A nanobody against an Mth938-like domain-containing protein

A glutamate sits among hydrophobic neighbours on a β-strand of the target, an Mth938-like domain-containing protein from Pseudomonadota. The starting nanobody meets this strand, the nearby loops and a helix. Each reported change in binding comes from how a structure prediction model rates that variant's interface, so structures and outcomes alike are computed, not measured.

Target sequence: MDLSESVTKHPNIIKSAAADYCEFYHQIYRQSIIIPWDDAVESVKINDVSSLNTRLIKRLAKFNPEVILLATGERIVFPDTEILTPLIKNNIGFEVLDNQAAARTFNILMSEDRKVVCLMLIAD

Starting nanobody: QVQLVESGGGLVQVGGSLRLSCVVSGSDFSRYLVGWYRQAPGKRREMVADIFSLGFALYAGSVKGRFTISRDNAKKTSYLQMNNVKPEDTGVYYCRLLSRGDYWGQGTQVTVSS

Modelled complex:
């Protein structure tokens, strides 16, 4: 059944986000999460950019997204570019944003049927 | 105030080339995704290309291999190089900045003549 937005919302649409939380319409997370466009939200144990590594980046790439959004909390913090090599090879876009901007961008890309995964770092 | 101004549109022959520019003011341009979209008469606006803050680019399948998106952060400008244009490339081309807000330019017309 092709339902309008007013009937159902995708559960991964983000209501609000900040450095210390990400709120969906049906629950709230206060730890870092992976938010795919078409799969369950997953909690992760990292909370800062220095903890990123190639293994985690490859885990995100396994969703086969068009773009990965890295949400780094209150302000933008760029990771070492060396960990991004797998994305370049696979033509996956990568963007670094603060959590509020990432939430907005994620929702917009979702509304355009774009395959987006967001890794949102959330301070405990 | 964030403003985006497209330029470089016009009439181009099938198989020809055209370069569009988008100048952005009032924002930290270098940190954000810039997109190019187009709208043909009677159709919905569609994504053409994105360029991310680190320079990686994505393209719609219909333009891949023919169009190239780029950015010059010093000039706060994005470019869309359109090569080997086809009649279906006719439309109004808009640039978009996805930052803390969702900002659009007023558009520039591209018309591909046979």
């Amino acid at each position: 059944m092709d339902l309008s937005e007013s009937v159902t919302k995708h559960p991964n649409i983000i209501k609000s986000a900040a450095a210390d939380y990400c709120e969906f319409y049906h629950q709230i997370y206060r730890q870092s999460i992976i938010i795919p466009w078409d799969d369950a939200v997953e909690s992760v144990k990292i909370n800062d950019v220095s903890s990123l590594n190639t293994r985690l980046i490859k885990r995100l790439a396994k969703f086969n997204p068009e773009v990965i959004l890295l949400a780094t909390g209150e302000r933008i913090v760029f990771p070492d570019t060396e960990i991004l090599t797998p994305l370049i090879k696979n033509n996956i876009g990568f963007e670094v944003l603060d959590n509020q901007a990432a939430a907005r961008t994620f929702n917009i890309l979702m509304s355009e049927d774009r395959k987006v995964v967001c890794l949102m770092l959330i301070a405990d | 105030q964030v403003q985006l101004v497209e330029s470089g549109g016009g009439l181009v022959q099938v198989g020809g080339s055209l370069r569009l520019s988008c100048v952005v003011s009032g924002s930290d341009f270098s940190r954000y995704l810039v997109g190019w979209y187009r709208q043909a008469p009677g159709k919905r606006r569609e994504m053409v290309a994105d360029i991310f803050s680190l320079g990686f680019a994505l393209y719609a399948g219909s333009v891949k291999g023919r169009f190239t998106i780029s950015r010059d952060n010093a000039k706060k400008t994005s470019y869309l190089q359109m090569n080997n244009v086809k009649p279906e490339d006719t439309g109004v081309y808009y640039c978009r900045l996805l930052s803390r807000g969702d900002y659009w330019g007023q558009g520039t017309q591209v018309t591909v003549s046979s």

Numbering is sequential along each chain and follows no antibody scheme. The glutamate is the target's E95, which hydrogen bonds to the binder's S53 and to the backbone of its L33. Each step edits the current lead, the best nanobody so far, and edits carry forward only when they produce a new lead.

The first step, L58->N in CDR2, makes predicted binding weaker. Leucine rests against the target's loop residues E66 and N91, whereas asparagine only grazes E66 and R114. The polar side chain probably covers this patch less well, and the binder's L54 also loses touch with target F78.

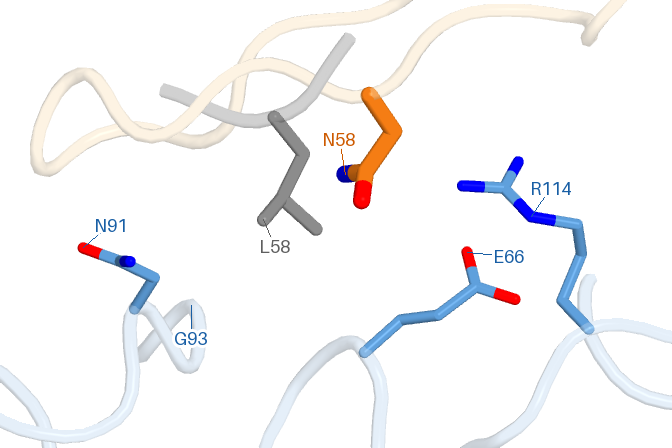
L58->N near target E66, N91, G93 and R114, with the old side chain gray, the new one orange and target residues blue. These views use one predicted model apiece and draw its polar contacts as dashes; only those that persist from model to model count as bonds in the text.

With F52->K, also in CDR2, predicted affinity is far lower. The phenylalanine lies across the target's strand residues V67, G93, F94 and E95, and the lysine variant cannot be placed reliably. Because glycine has no side chain, G93 plausibly leaves a flat surface that suits a ring better than a flexible, charged chain.

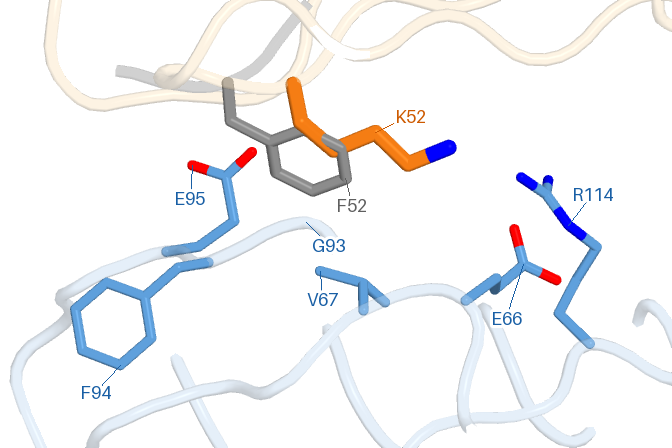
F52->K beside target V67, G93, F94 and E95.

The next step combines R31->H, F56->H and G101->T, and predicted binding is about the same. In CDR1, H31 keeps the contact with target I76 and adds F78. In CDR2, H56 covers target N91, I92 and G93 as phenylalanine does, adding a hydrogen bond to the E66 backbone. Position 101 in CDR3 still only brushes target R104, and binder L54 leaves F78. These changes may be minor or may cancel.

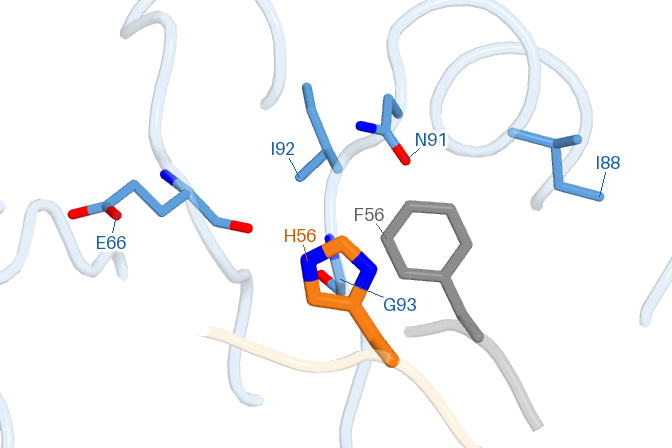
F56->H with target E66, N91, I92 and G93.

Together, F52->W, R96->E and S99->D come out far behind in the prediction, with no dependable pose. In the current lead, R96 of CDR3 forms a salt bridge with target E112, and S99 skims the adjoining helix. A glutamate could repel E112, and tryptophan could crowd the strand, but the step does not separate these possibilities.

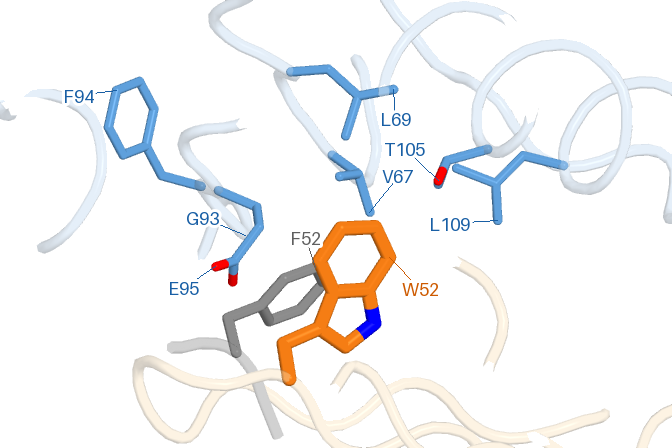
F52->W among target V67, G93, F94, E95 and L109.

For F56->Q, predicted binding is much stronger. Glutamine keeps the ring's contacts with target N91, I92 and G93 and adds a hydrogen bond to the I92 backbone. Nearby, the backbone of binder A57 bonds to N91, and binder S53 to the target's F94 backbone. Target F78 trades binder L54 for R31, and the bond from L33 to target E95 disappears. An amide seems well matched to the exposed backbone of this loop. The variant becomes the current lead.

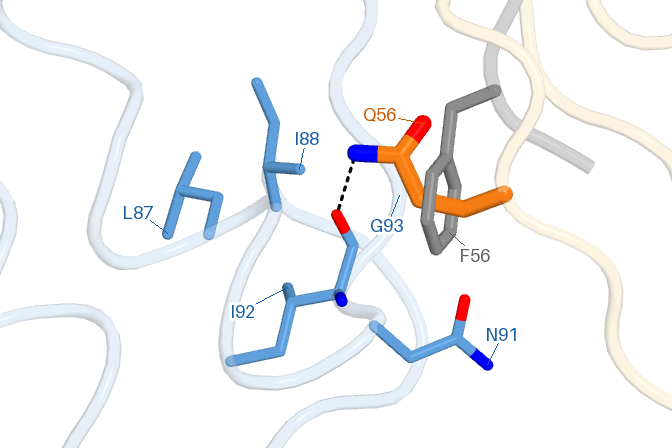
F56->Q next to target N91, I92 and G93.

The predicted effect of Y32->R, L33->K and G101->L is strongly negative. Beforehand, Y32 in CDR1 leans on target L97, while L33 and G101 make only glancing contact with target E95 and R104, respectively. The variant has no trustworthy pose. Two new positive charges beside a largely hydrophobic strand may be costly, though no single edit can be blamed.

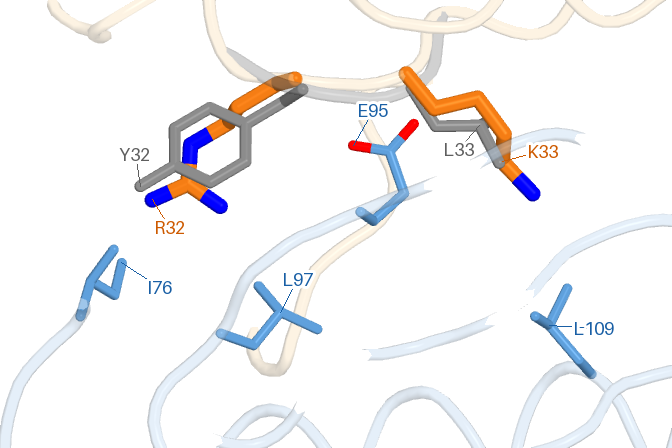
Y32->R and L33->K laid onto the earlier design's pose, with target I76, E95, L97 and L109.

A step joining D50->Y, L54->Y and L98->I gives lower predicted affinity. In CDR2, position 50 exchanges its salt bridge with target R114 for contact with L109 and E112, and Y54 reaches target V96 as well as F94. In CDR3, position 98 keeps target T105 and I108 but swaps L109 for R104. The binder's Y37 and S53 lose hydrogen bonds to R114 and F94, respectively, and its F52 slips off G93. The larger side chains may unsettle their neighbours.

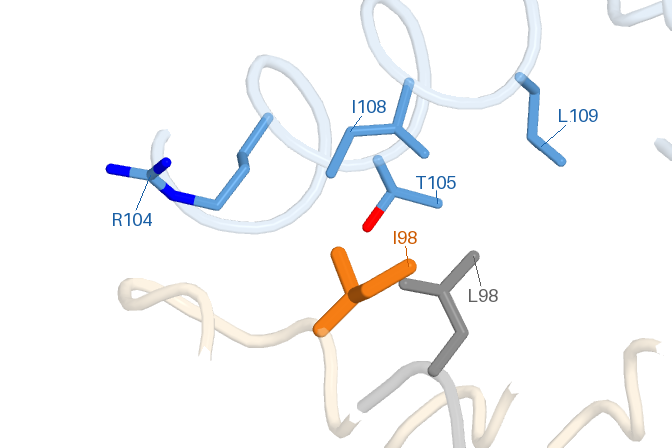
L98->I against target R104, T105, I108 and L109.

When L33->R, F52->S and L98->T are made together, predicted binding is far weaker, and the model settles on no convincing complex. Serine is too small to replace the ring on target V67, G93 and E95, and threonine offers less nonpolar surface than leucine to T105, I108 and L109. Either loss could matter, as could the new charge at position 33.

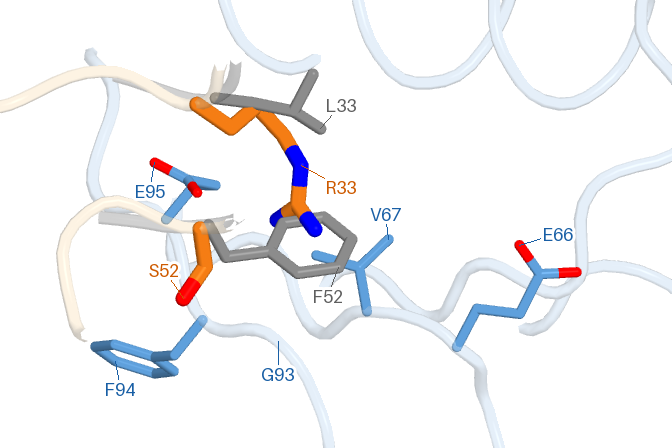
F52->S and L33->R laid onto the earlier design's pose, with target V67, G93, F94 and E95.

L54->V comes out far behind in the prediction. Both side chains touch target F94, so the direct contact does not explain the size of the drop. Elsewhere, binder L33 regains its bond to E95, but Q56 loses target G93 and A57 loses its backbone bond to target N91. Valine branches close to the backbone and may alter how CDR2 sits.

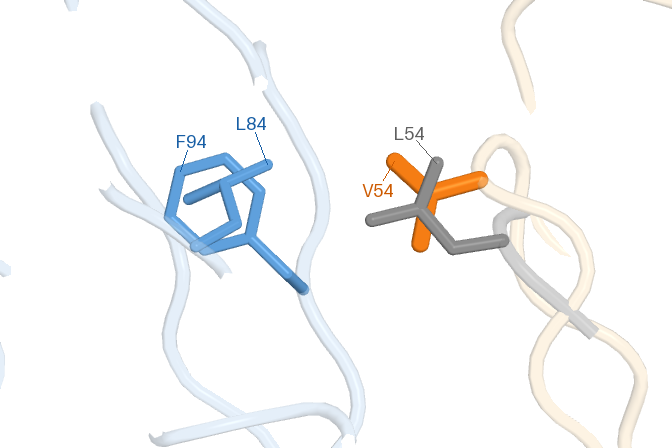
L54->V with target L84 and F94.

With A57->Y in CDR2, predicted affinity is higher. Alanine and tyrosine make the same backbone hydrogen bond to target N91, and the contacts leave the gain unexplained. The current lead now carries Q56 and Y57.

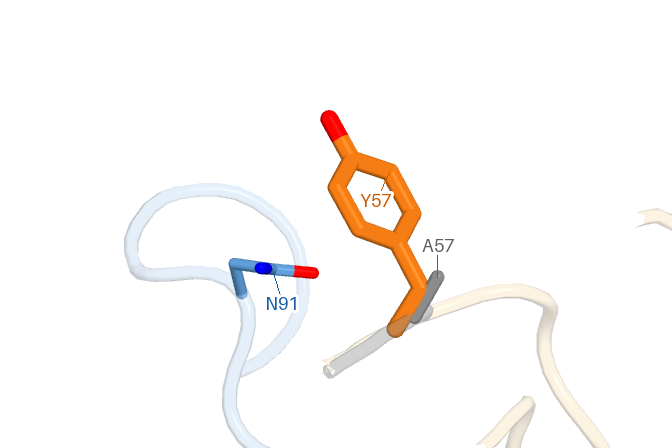
A57->Y beside target N91.

The edit F52->L has a large negative predicted effect. Leucine still touches target G93 and E95 but misses V67. The binder's Q56 no longer lies against N91 and I92, and Y57 loses its bond to N91. New contacts, including a salt bridge from binder R44 to target D113, do not compensate. Hydrophobicity alone appears insufficient here, and the ring may help hold the rest of CDR2 in place.

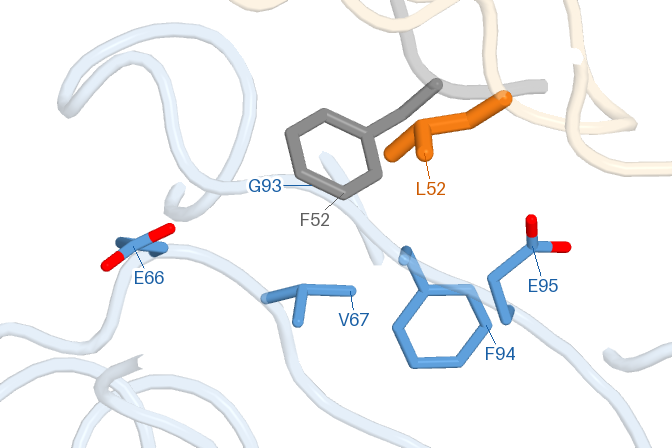
F52->L with target V67, G93, F94 and E95.

After S99->I in CDR3, predicted affinity is essentially unchanged. Serine scarcely reaches target L97 and T105, whereas isoleucine settles against E95 and L97 and bonds to T105 through its backbone. However, binder F52 loses E95, L98 loses T105, and R100 loses its salt bridge with target D98. The new contacts seem only to replace old ones, and S99 stays.

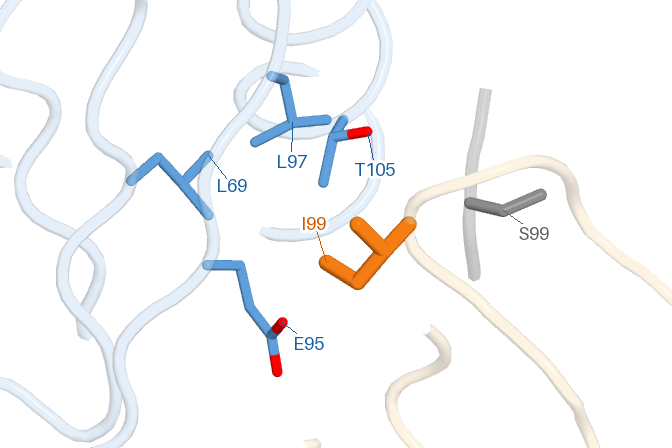
S99->I among target L69, E95, L97 and T105.

Y32->W, L33->A and R100->Q together come out ahead in the prediction. The larger ring of W32 spans target I76 as well as L97. A33 sits against target E95 and bonds to it through the backbone, where leucine hardly makes contact. In CDR3, Q100 replaces the salt bridge to target D98 with hydrogen bonds to that residue's side chain and backbone. It also lies against I76, L97 and A101, and its own backbone bonds to R104. Binder L98 loses its hold on T105 and L109. The gain belongs to the set, and all three edits enter the current lead.

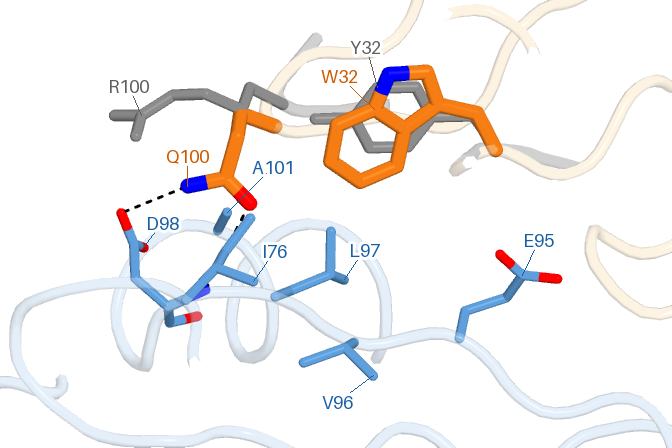
R100->Q and Y32->W with target I76, L97, D98 and A101.

Q56->R makes predicted binding much weaker. Arginine still meets target N91 and I92 but gives up G93 and the hydrogen bond to the I92 backbone. Farther away, binder W32 loses L97 and Q100 loses A101. This supports the inference that glutamine's length and amide fit the loop in a way that a longer, charged chain does not.

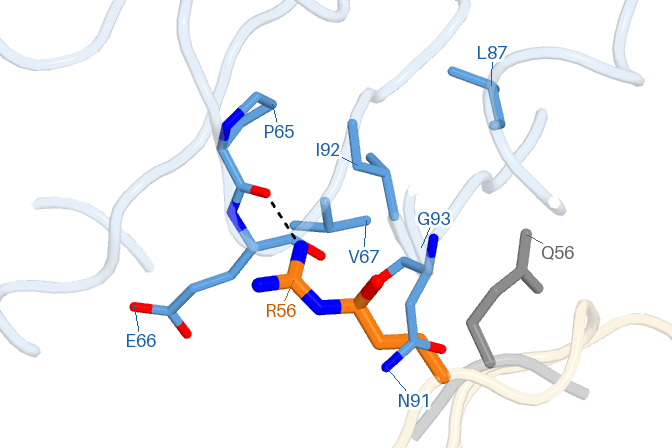
Q56->R near target E66, N91, I92 and G93.

The edit Y57->W comes out about level in the prediction. Tryptophan keeps the backbone bond to target N91 and also rests against that residue. The extra surface apparently adds little, and Y57 is retained.

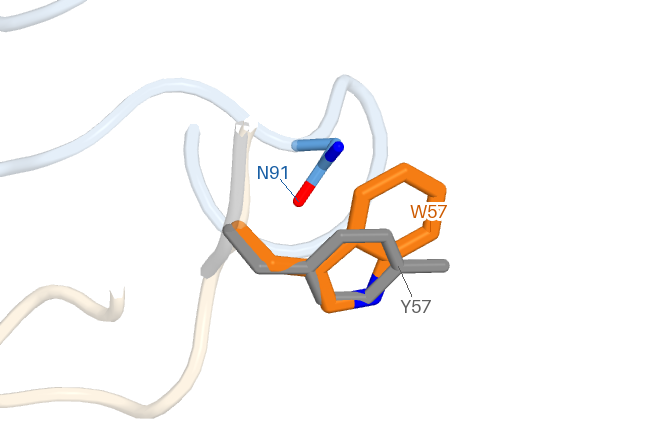
Y57->W beside target N91.

For W32->F, Y57->N and R96->Y, predicted affinity is far lower, and the nanobody shifts on the target. F32 touches target I76 and F78 but no longer L97. Neither N57 nor Y96 finds a lasting partner, so the bond to target N91 and the salt bridge to E112 are gone. The binder's framework residues Y37 and M47 also lose their contacts around E112 and R114. Removing anchors in separate loops may be what lets the pose move.

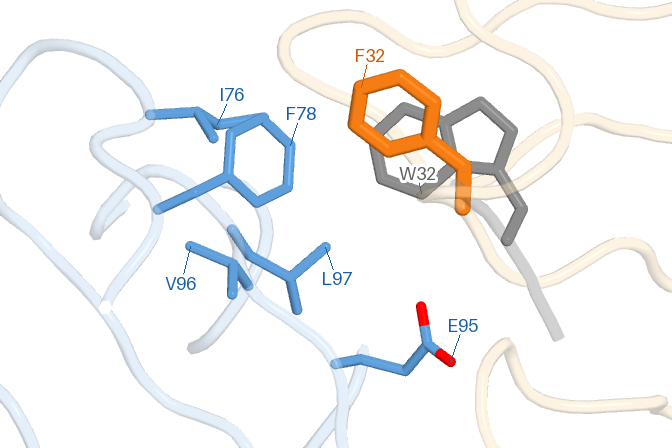
W32->F with target I76, F78 and L97.

With D50->E, the predicted effect is roughly neutral. The longer acid preserves the salt bridge to target R114, although binder Y37 loses its bond to E112 and M47 its contact with R114. The current lead keeps aspartate.

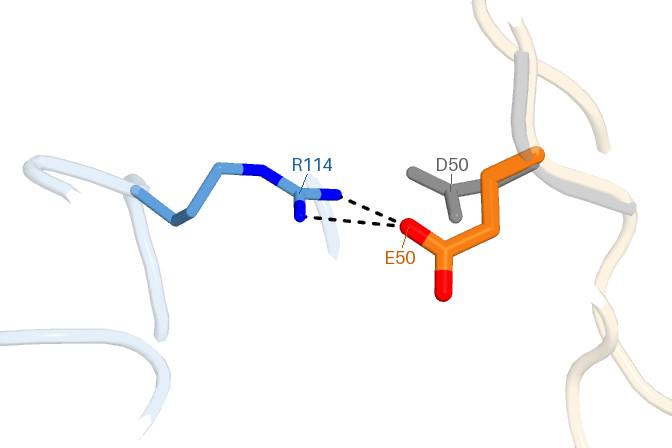
D50->E beside target R114.

D50->W leaves predicted binding much as it is. Tryptophan makes no consistent target contact, so the salt bridge to R114 goes, along with binder Y37's bond to that residue. Y37 gains packing against target E112, and Y57 against N91. The salt bridge therefore looks dispensable, or at least replaceable, and the edit is not carried forward.

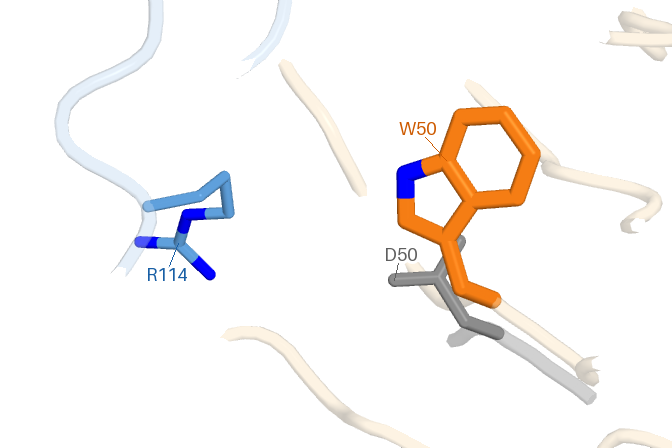
D50->W with target R114.

The best design overall carries Y32->W, L33->A, F56->Q, A57->Y and R100->Q. Its predicted binding is far stronger than that of the starting nanobody, and its interface is modelled with confidence.

Final sequence: QVQLVESGGGLVQVGGSLRLSCVVSGSDFSRWAVGWYRQAPGKRREMVADIFSLGQYLYAGSVKGRFTISRDNAKKTSYLQMNNVKPEDTGVYYCRLLSQGDYWGQGTQVTVSS

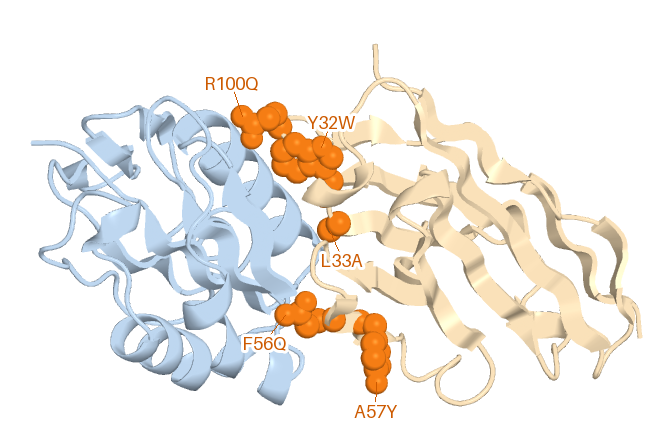
The final complex, with the target pale blue, the binder pale orange and side chains that differ from the start as orange spheres.

Against this target, the predictions favor a CDR2 that closely follows the stretch from N91 to E95. On the binder, that means phenylalanine at 52 over target V67 and G93, glutamine at 56 bonding to the I92 backbone, leucine rather than valine at 54, and tyrosine or tryptophan at 57. Around target I76, E95, L97 and D98, they favor the combination of a large ring at 32, a small residue at 33 and a neutral amide at 100. The salt bridge from binder R96 to target E112 seems worth keeping, although R96 is only ever changed alongside other residues.

Binder position 50 tolerates either acid or tryptophan, and 99 accepts isoleucine, without predicted gain. The predictions disfavor replacing F52, even with leucine, and they disfavor arginine at 56 and asparagine at 58. Positive charges at 32 and 33 are also suspect, though that evidence comes only from combined edits.